User: The target is a bacterial nicotinate-nucleotide adenylyltransferase, and the starting design is a 69-residue minibinder.

Target: MKKTIIGLFLLVLSFQMNSQTIALPDTFISLNYEYLEALEIDNEPLRVKKLEKTVLNYNNKEIADLCDTDKDVVNVSFYVDNCNIIASYDKNGKIIKTIEKYNNVRLPLSVMQAIAKQYPDCGIVEDVYLVKYQSNNNTVRKEYKVKIKSKDEILTVKTNEKGDFI

Starting binder: EVHRFRTRDLAELIRALRERGLDEQAAGVEAYRRDPDAHPAALASPRWQHIQRTRADGRYDLRLARRPR

The two are predicted to dock like this:
Amino acid sequence: MKKTIIGLFLLVLSFQMNSQTIALPDTFISLNYEYLEALEIDNEPLRVKKLEKTVLNYNNKEIADLCDTDKDVVNVSFYVDNCNIIASYDKNGKIIKTIEKYNNVRLPLSVMQAIAKQYPDCGIVEDVYLVKYQSNNNTVRKEYKVKIKSKDEILTVKTNEKGDFI
Amino acid sequence: EVHRFRTRDLAELIRALRERGLDEQAAGVEAYRRDPDAHPAALASPRWQHIQRTRADGRYDLRLARRPR
């Protein structure tokens, strides 16, 4: 019993230590801290989190070399496994806008419960997760476009991340 | 492999893409030109990273870099 408890404790520590390996310098993170916090990246599914971190880690020197003036905006596409982000950077590498699209992500419980309540005899066929970020007012919009099927009828419904239909 | 374009507008970019046989990318830029907010995925591709600079004078720079498989 004591050995089992010690083994479980070491496993937990190992998982925490692995999650603490970050390749980014602290100064790079502070430039785009608003993006990091607004999106709540740590709460996103792994596919979403990985792609959002790629946007966060994009090379600031390359952006600066592409910009001639302070008004230039560089748009970069990021793509993996049918998921994509279009990110807009200013000359300094600050993320000023992103548009994200993910196919067939796991729906939040609040979204699943809202759909089950409104459409009790329907099955979920597929979903699209959409995320839009704008730095100028620090706003994030998260939407789920969910295709549902009831017998022979197919419907597409939209919710926010809290399960409110829109 | 990298393709670079510097054009006055999106219509010239679309023509330049088609001249190089990049029809999928040309169609994507057409969809983006019609509605940038409704078609952000038109600029995303599994084969090409799309890097677009919107210049202060309104001209467009596009770089397509081949993604590794």

How does the binder sit?

Expert: Its second strand pairs with the target's strand from Val73 to Ser77, through backbone hydrogen bonds from binder His50, Gln52 and Thr54. Binder arginines form salt bridges with target Glu62 and Asp68, while binder Pro40 and Pro46 rest on target Ile99 and Tyr79. Every structure and binding outcome here is a computed prediction, not a measurement.

User: One mutant takes binder tryptophan 48 to arginine and arginine 55 to proline. Trp48 grazes target Ser77, and Arg55 pairs with target Asp68. Is binding diminished?

Expert: Yes, predicted binding is greatly diminished, and no reliable pose emerges. Proline lacks a backbone NH and may distort the pairing strand, though losing the tryptophan could also matter.

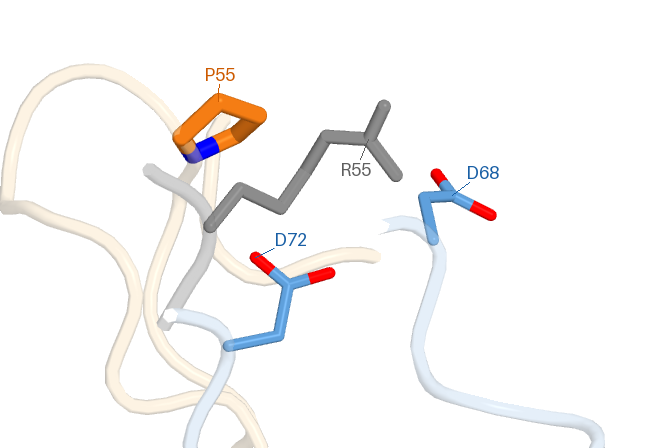
Binder arginine 55 to proline near target Asp68 and Asp72, with the old side chain gray, the new one orange and target residues blue. Only one of the repeated predictions is pictured each time, with dashes for its possible hydrogen bonds; the text goes by what most predictions agree on, which may be fewer bonds.

User: Next is binder serine 45 to alanine with histidine 50 to glutamine. Ser45 brushes target Tyr79, and His50's backbone bonds to target Ser77. Is this an upgrade?

Expert: No, it's a large predicted downgrade, with no dependable placement. Glutamine could make the same backbone bonds, so the contacts don't explain it.

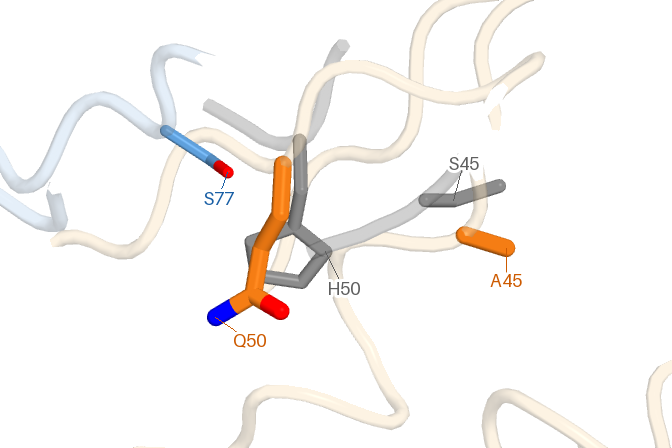
Binder histidine 50 to glutamine and serine 45 to alanine, with target Ser77.

User: Take binder histidine 39 to leucine and arginine 55 to serine. His39, in the third helix, has no steady target contact, and Arg55 bridges to target Asp68. Does that cost us anything?

Expert: No, it gains predicted binding and becomes the incumbent, so both substitutions carry forward. Binder Leu39 packs on target Ile86 and Ile99, and binder Leu43 also reaches that Ile86. Ser55 only skims target Asp68, but binder Arg59 takes over the salt bridge. Binder Pro40 and Ala56 lose their contacts. Covering the target's isoleucines plausibly helps, though neither substitution is tested alone.

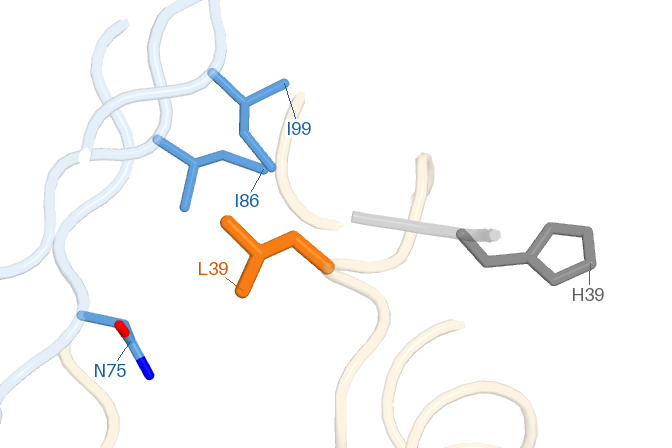
Binder histidine 39 to leucine, with target Asn75, Ile86 and Ile99.

User: Now binder aspartate 61 to lysine and arginine 67 to glutamine. Asp61 lies against target Leu66, while Arg67 hydrogen-bonds to target Ser77 and packs on its Phe78 and Tyr79. Is this worse than the incumbent?

Expert: Yes, far worse in the prediction, which finds no convincing pose. Lysine's extra length and opposite charge may disturb the third strand, but the substitutions can't be separated.

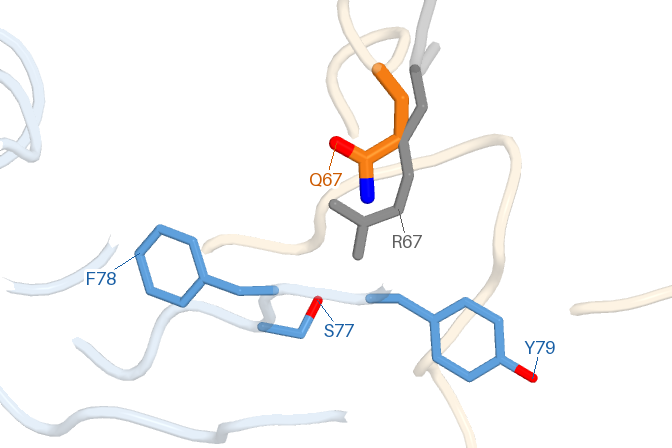
Binder arginine 67 to glutamine, with target Ser77, Phe78 and Tyr79.

User: What about binder proline 46 to tyrosine and histidine 50 to threonine? Pro46 rests on target Tyr79, and His50 pairs with target Ser77. Is binding diminished?

Expert: Yes, sharply, by prediction, and the pose is unresolved. Threonine generally suits strands, so the cause may be a loop loosened without proline, or some role of the histidine side chain.

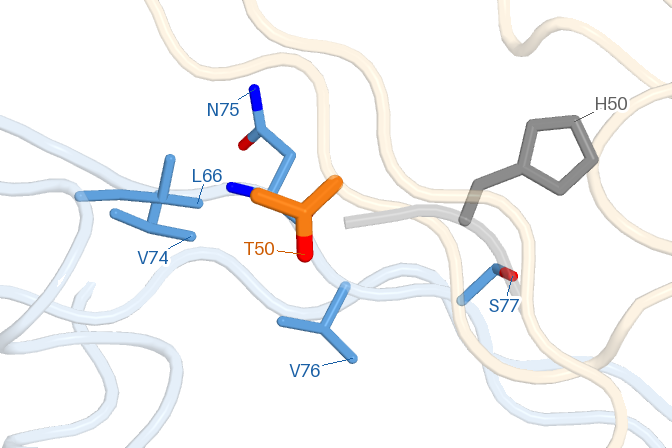
Binder histidine 50 to threonine, beside target Val74 through Ser77.

User: Consider binder arginine 59 to tryptophan and arginine 67 to leucine. Arg59 bridges to target Asp68, and Arg67 engages target Ser77, Phe78 and Tyr79. Is this an upgrade over the incumbent?

Expert: Yes, a large predicted upgrade, and this mutant is the new incumbent. Trp59 makes no steady target contact, and Leu67 merely grazes target Tyr79. Binder Pro40 regains target Ile99, while binder Leu39 leaves the isoleucines and Ala44 loosens from target Asn84. These contacts don't explain the gain. The substitutions might stabilize the binder's own shape, and evidently neither arginine is indispensable.

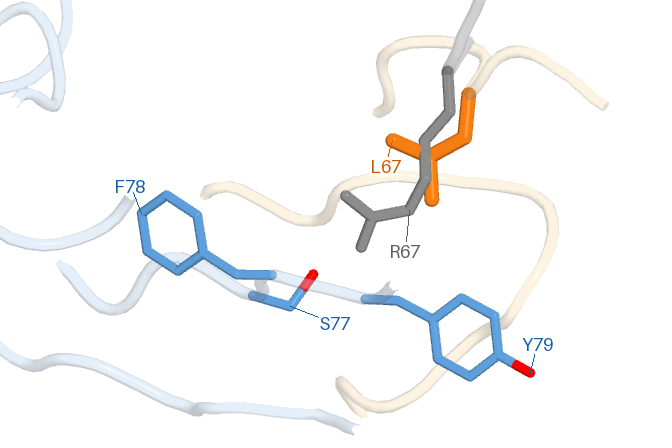
Binder arginine 67 to leucine, with target Ser77, Phe78 and Tyr79.

User: Next, binder tryptophan 48 to leucine and aspartate 61 to glutamate. Trp48 skims target Ser77, and Asp61 packs on target Leu66. Does that cost anything?

Expert: Yes, much predicted binding is lost, along with any trustworthy pose. Glutamate keeps the charge, so its added length may matter, or the tryptophan may support the binder's fold.

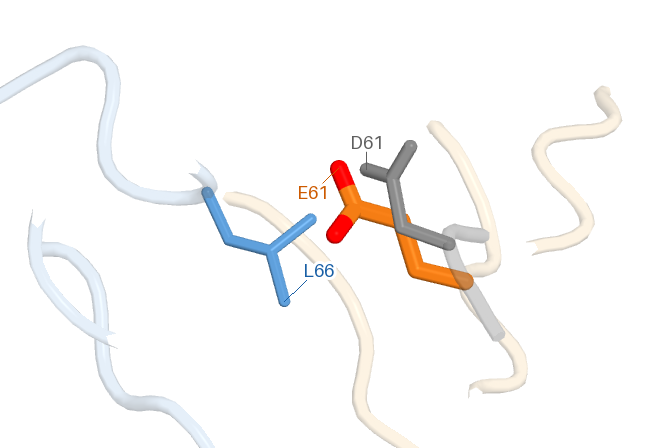
Binder aspartate 61 to glutamate, beside target Leu66.

User: Try binder isoleucine 51 to tyrosine and arginine 53 to glutamate. Ile51 packs on target Val76. Arg53 packs against target Leu66, bonds to its backbone, and bridges to target Asp68 and Asp72. Is the mutant worse?

Expert: Yes, predicted to be much worse, with no settled pose. Glutamate would probably be repelled by the target's aspartates, and tyrosine may crowd its valine.

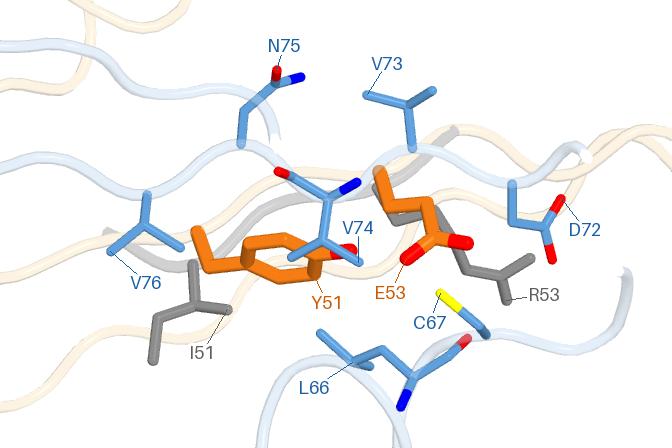
Binder arginine 53 to glutamate and isoleucine 51 to tyrosine, with target Leu66, Asp72 and Val76.

User: Suppose we return binder leucine 39 to histidine and change arginine 63 to leucine. Leu39 now just brushes target Asn75, and Arg63 packs on target Leu66. Is binding diminished?

Expert: Yes, heavily diminished in the model. His39 finds no steady contact, Leu63 still packs on target Leu66, and binder Thr54 regains a backbone bond to target Val73. Removing a positive charge near the target's acidic helix may hurt, as may removing leucine from position 39.

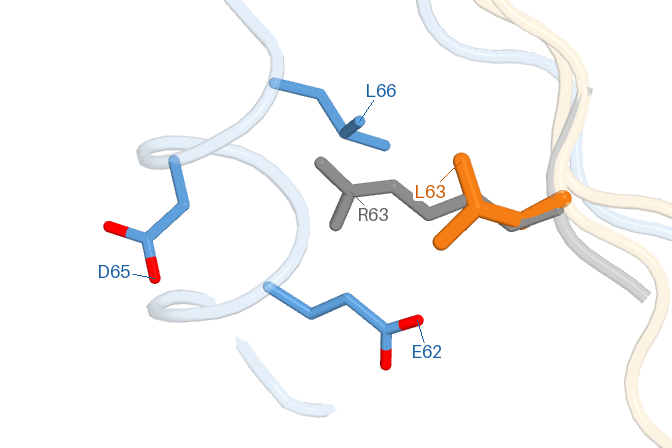
Binder arginine 63 to leucine, with target Glu62, Asp65 and Leu66.

User: And binder alanine 44 to serine with arginine 53 to tyrosine? Ala44 lightly touches target Asn84 and Ile86, while Arg53 holds target Leu66, Asp68 and Asp72. Is that an upgrade?

Expert: No, a steep predicted downgrade, without a credible pose. Tyrosine cannot form the arginine's salt bridges, which seems a likelier cause than the small change to serine.

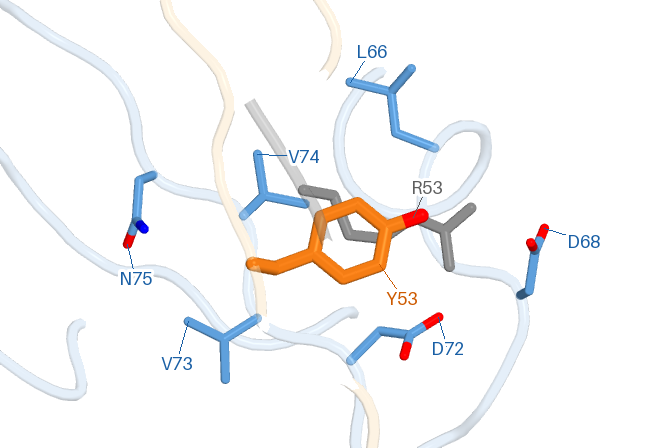
Binder arginine 53 to tyrosine, with target Leu66, Asp68 and Asp72.

User: Now binder leucine 43 to alanine and glutamine 52 to leucine. Leu43 packs on target Ile86 and bonds through its backbone to target Ser77. Gln52 bonds to target Asn75 through both backbone and side chain. Is there a cost?

Expert: Yes, a large loss of predicted binding. Ala43 barely reaches target Ser77, and Leu52 keeps backbone bonds to target Asn75 but has no polar side chain to offer. Binder Leu39 moves onto target Ile86, apparently without making up for the lost packing or hydrogen bonding.

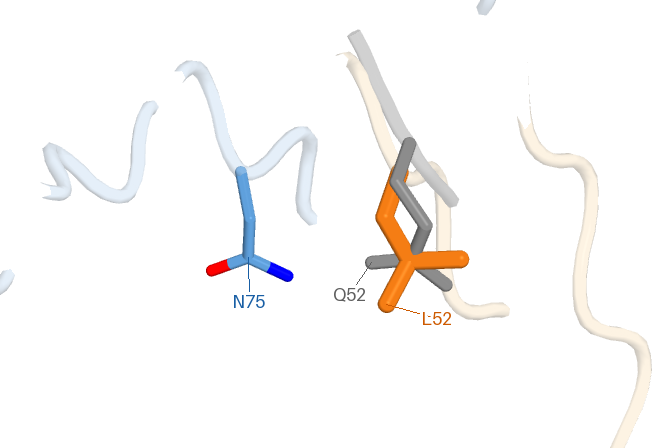
Binder glutamine 52 to leucine, beside target Asn75.

User: Take binder leucine 39 to glutamine and alanine 44 to leucine. Leu39 grazes target Asn75, and Ala44 grazes target Asn84 and Ile86. Is this worse than the incumbent?

Expert: Yes, its computed binding is far worse. Gln39 has no steady contact, while Leu44 packs on target Asn84 and Ile86. The added packing may not offset a polar residue at 39, or the bulk may itself be unwelcome.

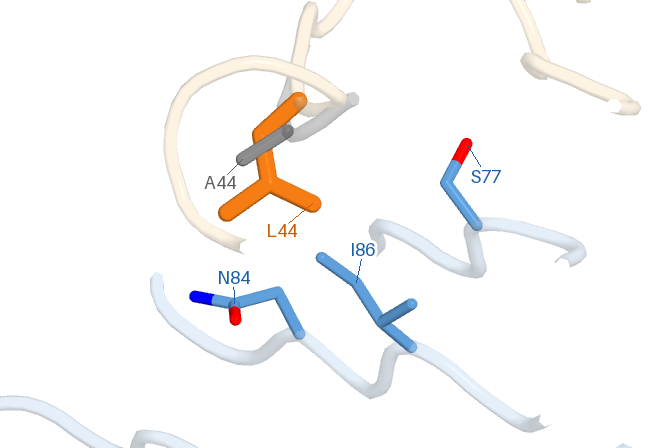
Binder alanine 44 to leucine, with target Ser77, Asn84 and Ile86.

User: What of binder leucine 39 to isoleucine and serine 45 to lysine? The old residues lightly touch target Asn75 and Tyr79, respectively. Is binding diminished?

Expert: Yes, the predicted drop is large. Ile39 packs on target Ile86 and Ile99, and Lys45 still skims target Tyr79. However, binder Pro40 and Arg63 lose their packing, and binder Gln52 loses its side-chain bond to target Asn75. The binder may have shifted, so hydrophobic contact at 39 is no guarantee.

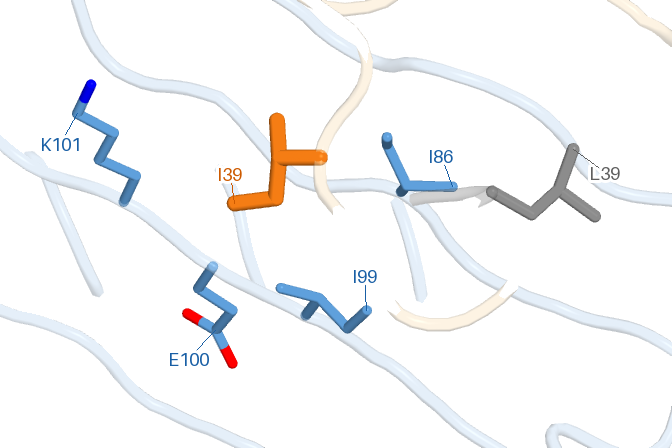
Binder leucine 39 to isoleucine, with target Ile86 and Ile99.

User: Next come binder glutamine 52 to lysine and leucine 67 to phenylalanine. Gln52 hydrogen-bonds to target Asn75, and Leu67 brushes target Tyr79. Is this an upgrade?

Expert: No, it's a major predicted downgrade, and the placement is uncertain. Lysine cannot both donate and accept hydrogen bonds as glutamine's amide can, and phenylalanine may fit poorly. Either could be responsible.

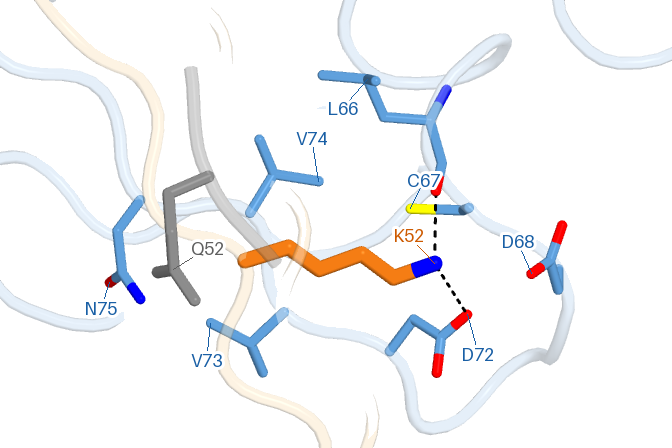
Binder glutamine 52 to lysine, near target Val73, Val74 and Asn75.

User: Consider binder glutamine 49 to arginine and aspartate 61 to isoleucine. Gln49 packs on target Val76 and bonds to the backbone of target Ser77, while Asp61 meets target Leu66. Does that cost us binding?

Expert: Yes, a great deal, as modelled. Arg49 packs on target Val76 and Phe78 but loses the hydrogen bond. Ile61 hardly touches target Leu66, and binder Arg53 stops packing there too. Both original side chains may help seat the binder precisely.

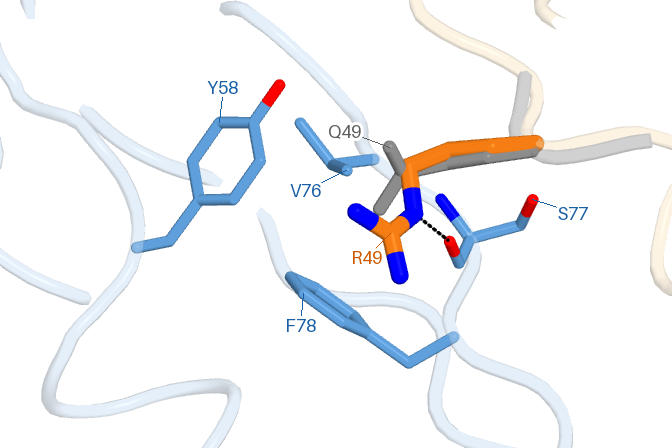
Binder glutamine 49 to arginine, with target Tyr58, Val76, Ser77 and Phe78.

User: Now binder arginine 53 to proline and arginine 63 to asparagine. Both arginines pack on target Leu66, and Arg53 bridges to target Asp68 and Asp72. Is the mutant worse?

Expert: Yes, far worse by prediction, with no reliable arrangement. Both positive charges vanish beside an acidic surface, and proline probably disrupts the pairing strand.

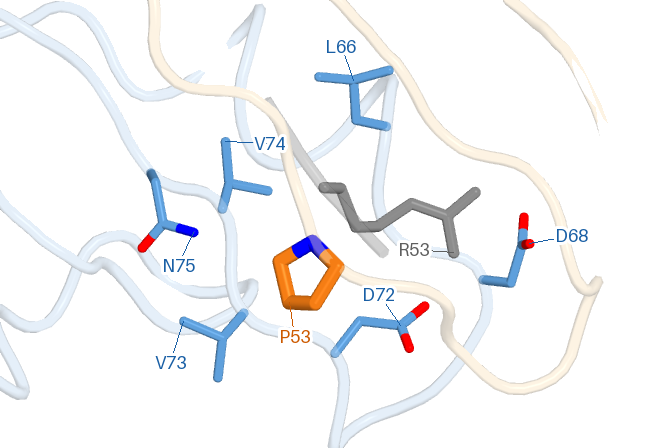
Binder arginine 53 to proline, with target Leu66, Asp68 and Asp72.

User: How about binder glutamine 49 to glutamate and aspartate 61 to phenylalanine? Gln49 contacts target Val76 and Ser77, and Asp61 contacts target Leu66. Is binding diminished?

Expert: Yes, predicted binding falls steeply, and no clear pose forms. Glutamate keeps glutamine's shape but cannot donate a hydrogen bond, and phenylalanine may be too bulky beside the target's leucine.

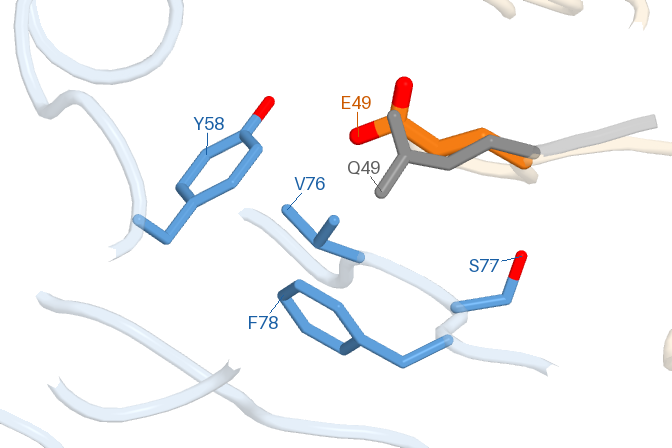
Binder glutamine 49 to glutamate, with target Tyr58, Val76, Ser77 and Phe78.

User: Take binder glutamine 49 to arginine with glutamine 52 to serine. Gln49 engages target Val76 and Ser77, and Gln52 bonds to target Asn75. Is it an upgrade over the incumbent?

Expert: No, a large predicted downgrade. Ser52 preserves the bonds to target Asn75, but Arg49 only skims target Tyr58, Val76 and Ser77. Binder Arg53 and Arg63 stop packing on target Leu66, despite a new salt bridge from binder Asp37 to target Lys97. Losing Gln49's hydrogen bond again seems a plausible contributor.

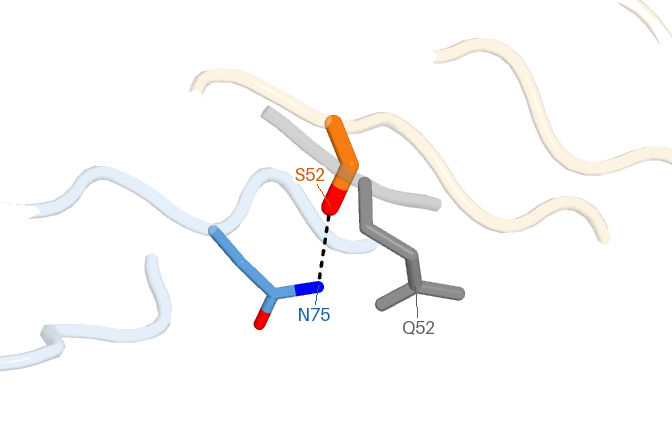
Binder glutamine 52 to serine, beside target Asn75.

User: Which design is best overall, and what does this target want?

Expert: The best carries histidine 39 to leucine, arginine 55 to serine, arginine 59 to tryptophan and arginine 67 to leucine. It is predicted to bind far better than the start, with a confidently modelled interface.

Final binder: EVHRFRTRDLAELIRALRERGLDEQAAGVEAYRRDPDALPAALASPRWQHIQRTSADGWYDLRLARLPR

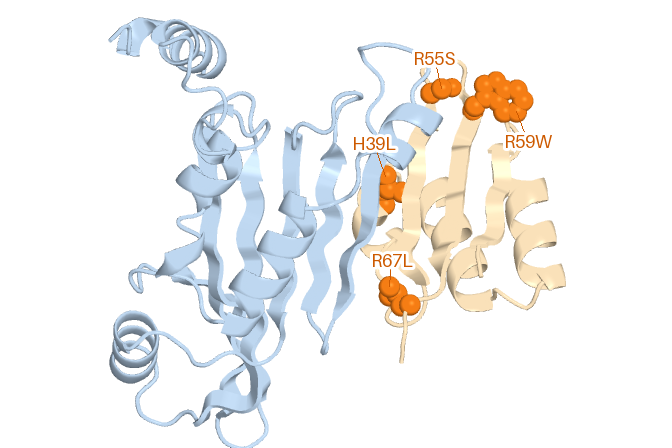
The whole final complex, with the target pale blue, the binder pale orange and side chains differing from the start as orange spheres.

The predictions favor an intact binder strand from Gln49 to Arg53, paired along target Asn75 to Ser77. They favor hydrogen-bonding amides at binder 49 and 52, histidine at 50, a compact hydrophobic residue at 51 against target Val76, and arginine at 53 reaching target Asp68 and Asp72. Around that strand, binder Pro40, Leu43 and Pro46 cover target Ile99, Ile86 and Tyr79, while binder Asp61 and Arg63 flank target Leu66.

Because substitutions come in pairs, each individual preference is an inference. With that caution, the predictions favor keeping binder Leu39, Trp48, Trp59 and Leu67 despite their slight or absent target contact. They disfavor proline in the pairing strand, losing the positive charge at binder 53, larger side chains at 61, and trading the central hydrogen bonds for extra packing.